# Designing a nanobody against an HxlR-type helix-turn-helix protein

The target was a bacterial protein with an HxlR-type helix-turn-helix domain, a fold associated with DNA binding. The site combined helical surfaces with neighbouring strands and loops, offering both charged side chains and patches to pack against.

Target sequence: MKVTNDICPVVSFTEMLGGRWKLIIINTLRNRGVVRFGQLASSIPNISRKVLTDQLKSLEGDNLISRKQYQQIPPKVEYSLTTKADGLCSVFKTIEDWIKKS

The binder was a 117-residue nanobody, numbered here sequentially rather than by an antibody scheme.

Starting sequence: QVQLVESGGGLVQAGDSLRLSCAASGRTDSINYMGWFRQAPGKERERVASIYIKDDYTDYADSVKGRFTISRDNAKRTLYLQMNTLKPEDTAVYYCAAKTEDHRWYWGQGTQVTVSS

Predicted structure:
């Protein structure tokens, strides 16, 4: 549960998106569009499958990613950004610009 | 419920320009994202350029920034990719993609772009 009007926006951001992995996962999805679990795991060095699973559940719970399971043989499960997370694209641009300047 | 058809690919020489088109049909009113992705042999599909429909925000991969321009028709049924100063590393199958408000993705069949040195 998030209490938005009582907290600094940076605190809210870090509570939602903090840690080593969440922004990396979102940026990977921004660059790939739609990926399966295995593709996502191989794109992010040093993340364990257990940790990736937990991070994806948290991101899904915050409505930042969409998990779609398709009824086909073999079953296909895909991950992508939600409309809420699409709003972070300008943030990633700003991060990139700041990093390149330093 | 959304169909995407790409056109405009072909064989060109390094330094040339191409313009890709993507015609969207079907239930297009719920599309909130469109983009161009590309896949070279042996590589994973990657974003080239995207546009967020609500605010017309554009987002480019670093490798194409300054050379490629994404745009769309004001009638909102055709997406374009103007590709200038093409390089051999731009060689790939280019895919048009759309995402709807319910987070469904739709993909075109792809159009081949080959840039010879």
């Amino acid at each position: 549960m998030k209490v938005t009007n009582d907290i600094c926006p940076v605190v809210s951001f870090t509570e939602m998106l903090g840690g080593r992995w969440k922004l990396i996962i979102i940026n990977t999805l921004r660059n790939r569009g739609v990926v399966r679990f295995g593709q996502l795991a191989s794109s992010i060095p040093n993340i364990s499958r257990k940790v990736l699973t937990d991070q994806l559940k948290s991101l899904e719970g915050d409505n930042l990613i969409s998990r779609k399971q398709y009824q086909q043989i073999p079953p296909k499960v895909e991950y992508s950004l939600t409309t809420k997370a699409d709003g972070l694209c300008s943030v990633f641009k700003t991060i990139e610009d700041w990093i390149k300047k330093s | 419920q959304v169909q995407l058809v790409e056109s405009g690919g072909g064989l060109v020489q390094a330094g040339d320009s191409l313009r890709l088109s993507c015609a969207a049909s079907g239930r297009t009113d719920s599309i909130n994202y469109m983009g161009w992705f590309r896949q070279a042999p042996g590589k994973e599909r990657e974003r080239v350029a995207s546009i967020y429909i609500k605010d017309d925000y554009t987002d480019y991969a670093d490798s194409v920034k300054g050379r490629f321009t994404i745009s769309r028709d004001n009638a909102k049924r055709t997406l374009y990719l103007q590709m200038n100063t093409l390089k051999p590393e731009d060689t790939a199958v280019y895919y048009c993609a759309a995402k709807t408000e319910d987070h469904r993705w739709y993909w075109g069949q792809g159009t081949q772009v080959t840039v010879s040195s």

All structures and binding outcomes here were computed, and none came from an assay. Each trial changed the parent sequence, meaning the best binder up to that point.

At the start, the nanobody's CDR2 lay against the target helix carrying D86, C89 and S90, while CDR3 reached the target's S66, K68 and S80 to T83. Framework residues F37, E44 and R47 met the target's R30 to G33.

## The target's D86 and R30

Trial 1 combined Y52H and K99Y. The binder's Y52 had packed against the target's D86 and C89, while K99 had formed a salt bridge with D86 and a hydrogen bond to the L81 backbone. With these changes, predicted affinity fell sharply, and no reliable pose emerged. Losing the charge pair was a plausible cause, though both changes disturbed the surroundings of D86.

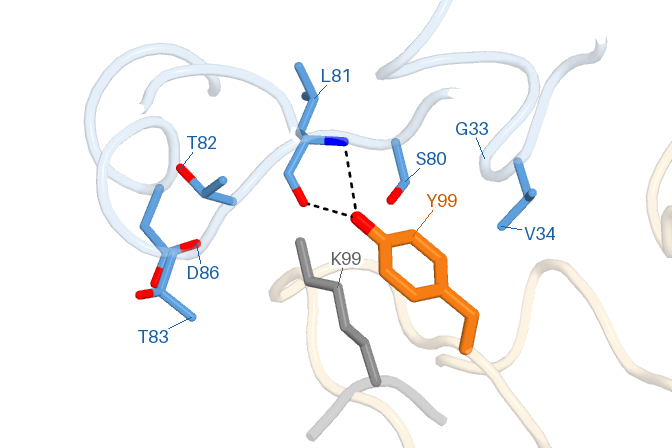
K99Y near the target's L81, T83 and D86, with the old side chain in gray, the new one in orange and target residues in blue. The close-ups each come from a single predicted structure, whose polar contacts are dashed; the text follows the consensus of the predictions, so the two can differ.

Trial 2 paired Y52F, at that same packing position, with D59E, where the aspartate had formed a salt bridge with the target's R30. The pair likely made the nanobody a looser binder. F52 packed as before, and E59 kept the bridge while also touching the target's C89. However, the binder's R47 stopped packing against R30, and its K65 lost a salt bridge to the target's E96. Either the missing hydroxyl or the longer acid could have been responsible.

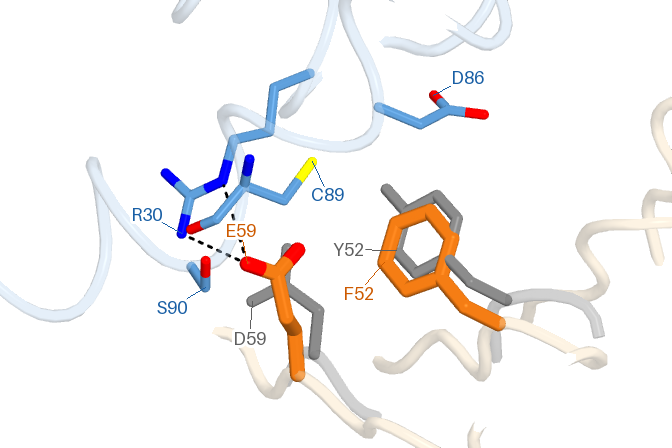
Y52F and D59E beside the target's R30, D86, C89 and S90.

Trial 3 brought together K99Y and W105Y. Alongside the lysine's link to the target's D86, the tryptophan had covered the target's G33, V34 and S80 and hydrogen-bonded to S80. The variant appeared to bind far less tightly in the prediction, with no dependable placement. A lost charge and a smaller ring may both have contributed.

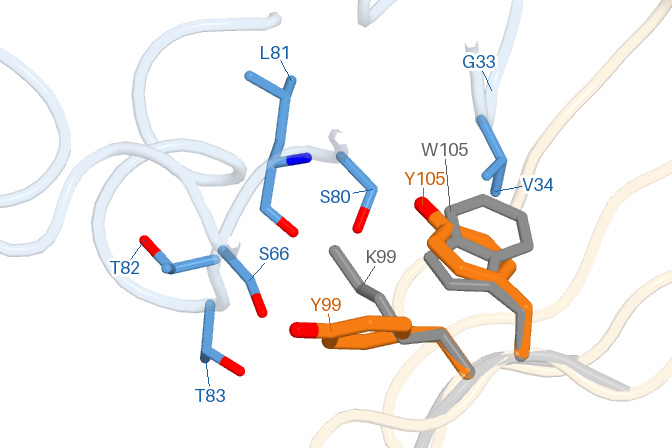
W105Y and K99Y overlaid on the parent pose, near the target's G33, V34, S80 and T83.

Trial 4 made the single change D59R, reversing the charge that had paired with the target's R30. Here the change greatly lowered predicted binding, and the model could not settle on a pose. Two arginines facing each other would probably repel where opposite charges had attracted.

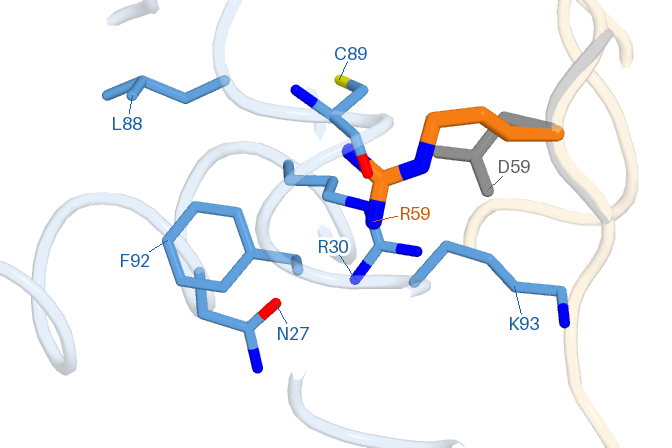
D59R overlaid on the parent pose, near the target's R30, C89 and K93.

Trial 5 combined Y57S with K99Y. The tyrosine had rested on the target's C89 and S90, and the lysine had engaged its L81 and D86. The binder's modelled hold loosened greatly, leaving no trustworthy complex. Serine offers little packing surface, but K99Y had accompanied large losses before, so the cost of Y57S remained unknown.

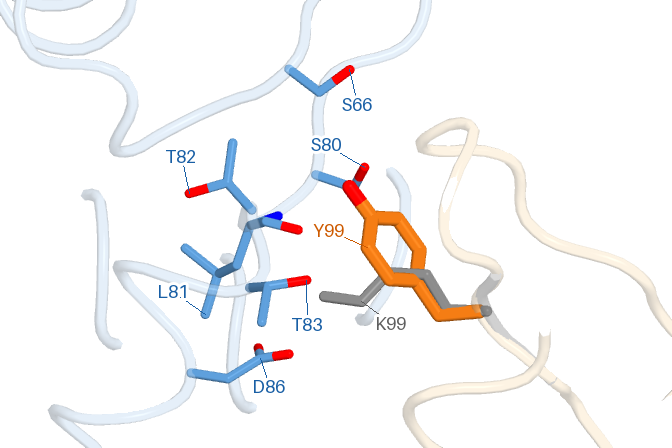
K99Y overlaid on the parent pose, near the target's L81, T83 and D86.

## The target's K68 and S80 to T83

Trial 6 introduced N32G and D102N. The binder's N32, in CDR1, had hydrogen-bonded to the target's T83, and the backbone of D102 to the target's K68. With these changes, predicted affinity stayed about level, and the parent sequence was kept. Neither new residue made a lasting contact, and the K65 bridge to the target's E96 disappeared, while the binder's H103 gained packing against T83. The lost bonds seemed dispensable, or were offset by that gain.

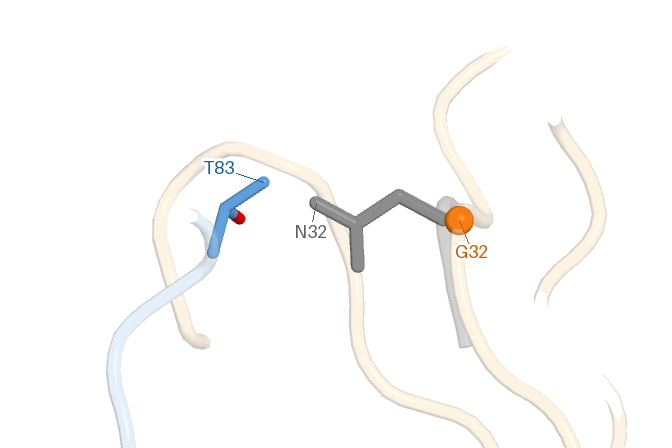
N32G beside the target's T83.

Trial 7 tested H103Y, replacing a histidine that had packed against the target's S66 and T82. The change likely made the nanobody a looser binder. Tyrosine touched the same residues, so the contacts did not explain the decline.

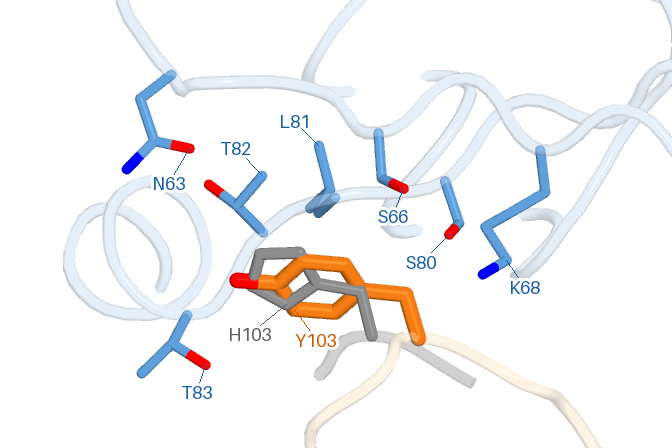
H103Y among the target's S66, K68, T82 and T83.

Trial 8 made W105S, at the tryptophan lying across the target's G33, V34 and S80. The variant appeared to bind much less tightly, and its computed position was uncertain. Serine can form hydrogen bonds but cannot cover the area of an indole ring, which suggested that this patch needed a broad side chain.

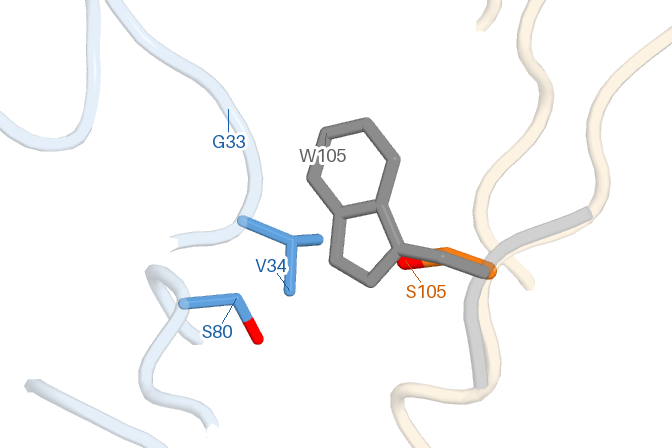
W105S facing the target's G33, V34 and S80.

Trial 9 combined E101D and H103R. The glutamate had only grazed the target's T83, while the histidine had lain against its S66 and T82. Here the changes lowered predicted binding substantially. D101 made no persistent contact, and R103 hydrogen-bonded to the target's N63 and kept T82 but left S66. The binder's K65 again lost its bridge. A positive charge near the target's K68 may have been unfavorable, though neither change was tested alone.

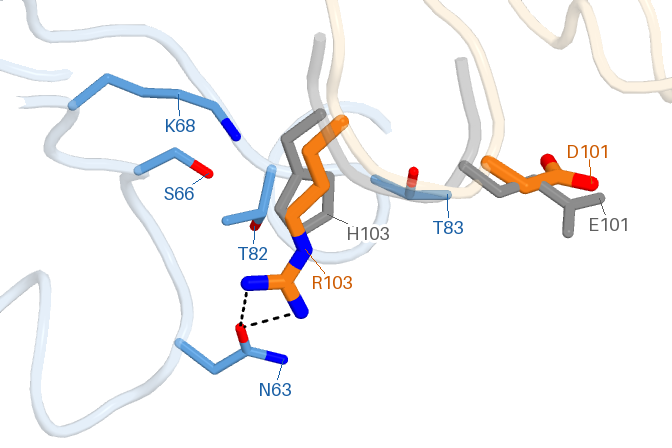
H103R and E101D near the target's N63, S66, K68 and T83.

## The helix around the target's C89

Trial 10 paired Y52V with D59N, at the ring against the target's D86 and C89 and the acid opposite its R30. The binder's predicted hold loosened markedly, and no convincing pose remained. Valine has less reach than tyrosine and asparagine lacks a charge, so either could have weakened the CDR2 side of the interface.

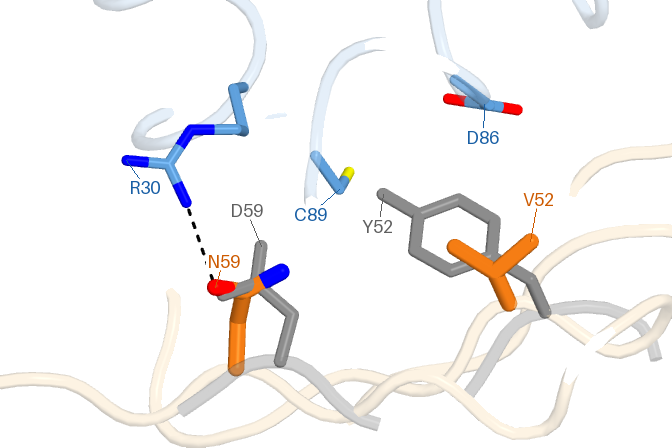
Y52V and D59N near the target's R30, D86 and C89.

Trial 11 tried Y57W, enlarging the ring on the target's C89 and S90. With this change, computed affinity was essentially unmoved, so the parent sequence stayed. Tryptophan kept that packing and reached the target's K93. The binder's H103 also picked up the target's T83, while K65 lost its bridge. The position seemed to have room for a larger ring without rewarding it.

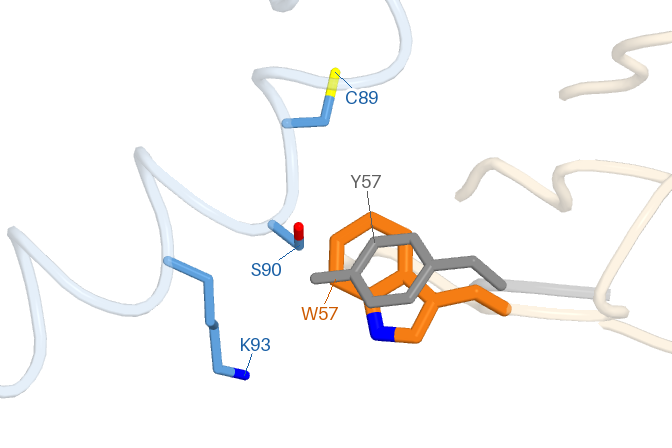
Y57W against the target's C89, S90 and K93.

## The target's D86, T83 and K68

Trial 12 changed only the lysine that had bonded to the target's D86 and L81 backbone, with K99H. This likely made the nanobody a far looser binder, with no well-defined pose. Histidine is shorter and mostly uncharged at neutral pH. Together with the K99Y variants, the result suggested that D86 needed a long, positive partner.

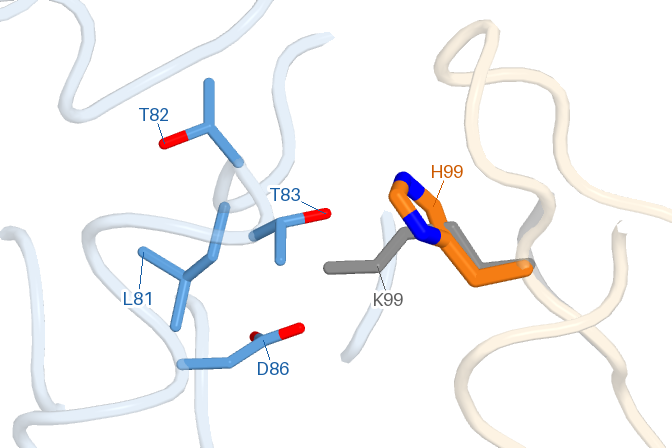
K99H overlaid on the parent pose, near the target's L81, T82, T83 and D86.

Trial 13 made D102W, where the binder's backbone had bonded to the target's K68. The variant appeared to bind far less tightly, and the prediction could not place it securely. Since asparagine had been tolerated in trial 6, bulk or an altered loop shape was a likelier cause than the lost charge.

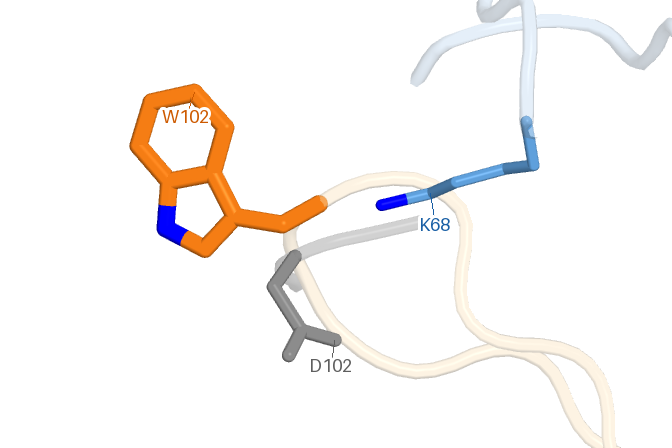
D102W overlaid on the parent pose, beside the target's K68.

Trial 14 combined N32L and Y52W. The asparagine had bonded to the target's T83, and the tyrosine had packed against its D86 and C89. Here the changes steeply lowered predicted binding and left the pose unresolved. The N32 bond had been expendable in trial 6, so crowding by one or both larger side chains seemed more plausible.

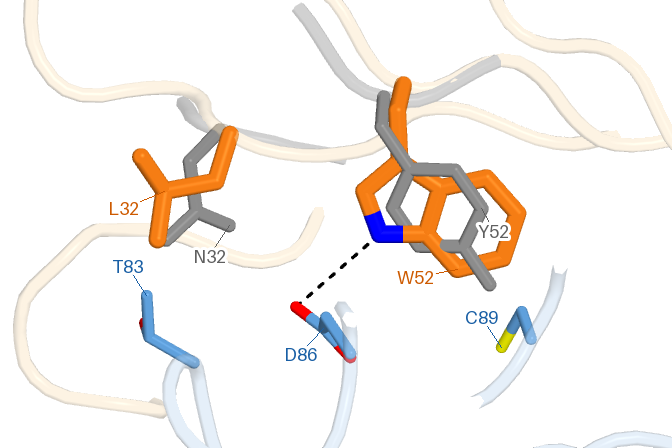
Y52W and N32L near the target's T83, D86 and C89.

Trial 15 tested H103D, at the histidine against the target's S66 and T82. The binder's predicted hold tightened, and this variant became the parent sequence. Aspartate gave up S66, kept T82 and hydrogen-bonded to both the side chain and backbone of T83. The binder's K99 also gained a bond to the T82 backbone. The target's T83 sits at the start of a helix, where exposed backbone NH groups suit a carboxylate, which probably explained the gain.

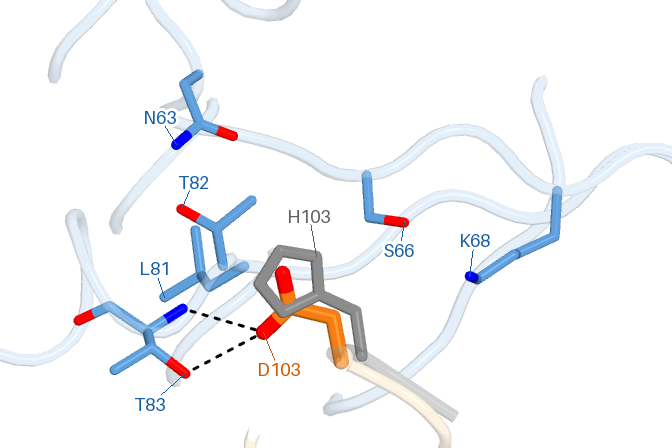
H103D near the target's S66, T82 and T83.

Trial 16 lengthened that acid, now bonded to the target's T83, with D103E. With this change, predicted affinity stayed about the same, and D103 was retained. Glutamate preserved the hydrogen bonds and added packing against T83, suggesting that the carboxylate mattered more than its exact reach.

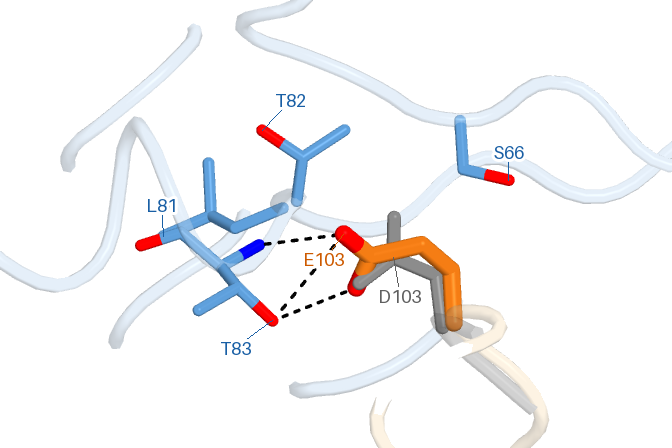
D103E beside the target's T82 and T83.

Trial 17 introduced D59S and D103T, replacing the acids that had engaged the target's R30 and T83. The pair likely made the nanobody a much looser binder, and no credible pose was found. Short, neutral hydroxyl side chains probably could not stand in for the carboxylates, though their separate costs were unknown.

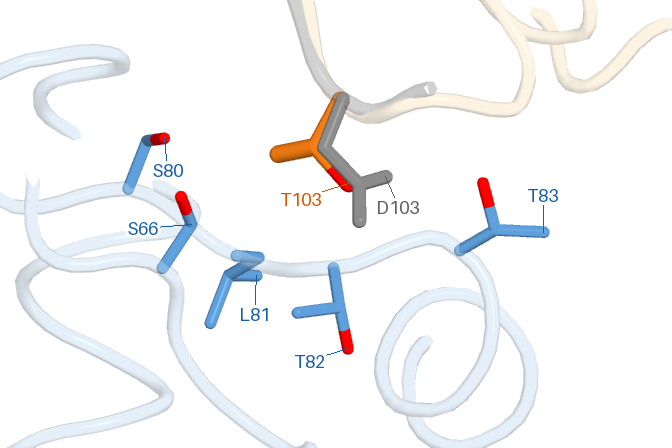
D103T near the target's S66, T82 and T83.

Trial 18 combined D55L in CDR2 with R104D in CDR3, and neither original residue had kept up a contact with the target. The variant appeared to bind more tightly in the prediction and became the parent sequence. L55 packed against the target's D86, and D104 formed a salt bridge with its K68. The binder's R45 gained a hydrogen bond to the target's R32 backbone as R47 lost one to the R30 backbone, and K99 traded its L81 and T82 backbone bonds for a bond to T83. Each change removed a charge matching that of a nearby target residue, so either or both may have helped.

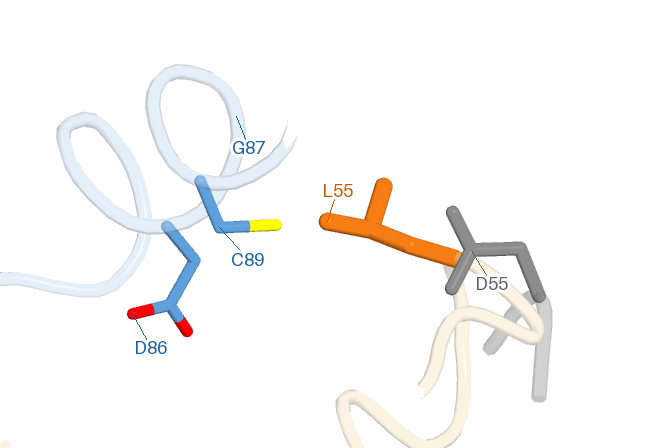
D55L near the target's D86, G87 and C89.

## The whole interface

The best design carried D55L, H103D and R104D. It was predicted to bind far better than the starting nanobody, with a confidently modelled interface.

Final sequence: QVQLVESGGGLVQAGDSLRLSCAASGRTDSINYMGWFRQAPGKERERVASIYIKLDYTDYADSVKGRFTISRDNAKRTLYLQMNTLKPEDTAVYYCAAKTEDDDWYWGQGTQVTVSS

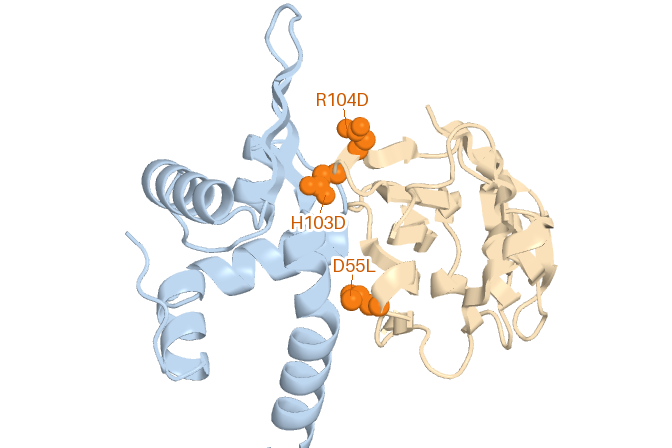
The final complex, with the target in pale blue, the binder in pale orange and the side chains that differ from the start as orange spheres.

## What the target wants from a binder

The predictions favored lysine at binder position 99 for the target's D86, aspartate at 59 for its R30, and tryptophan at 105 across its G33, V34 and S80. At 103, they favored either acid, hydrogen-bonded to the target's T83. Leucine at 55 and aspartate at 104 were favored as a pair. Along the target's C89 helix, position 57 accepted tyrosine or tryptophan, while tyrosine remained the safest choice at 52, although replacements there were only tried alongside other changes. The framework contacts with the target's R30 to V34 were never tested directly.

The predictions argued against replacing K99 with a ring, putting a positive charge at 59, shrinking W105, or placing tryptophan at 102 or tyrosine at 103. Overall, they favored keeping the aromatic packing and giving the target's charged residues and exposed backbone complementary partners.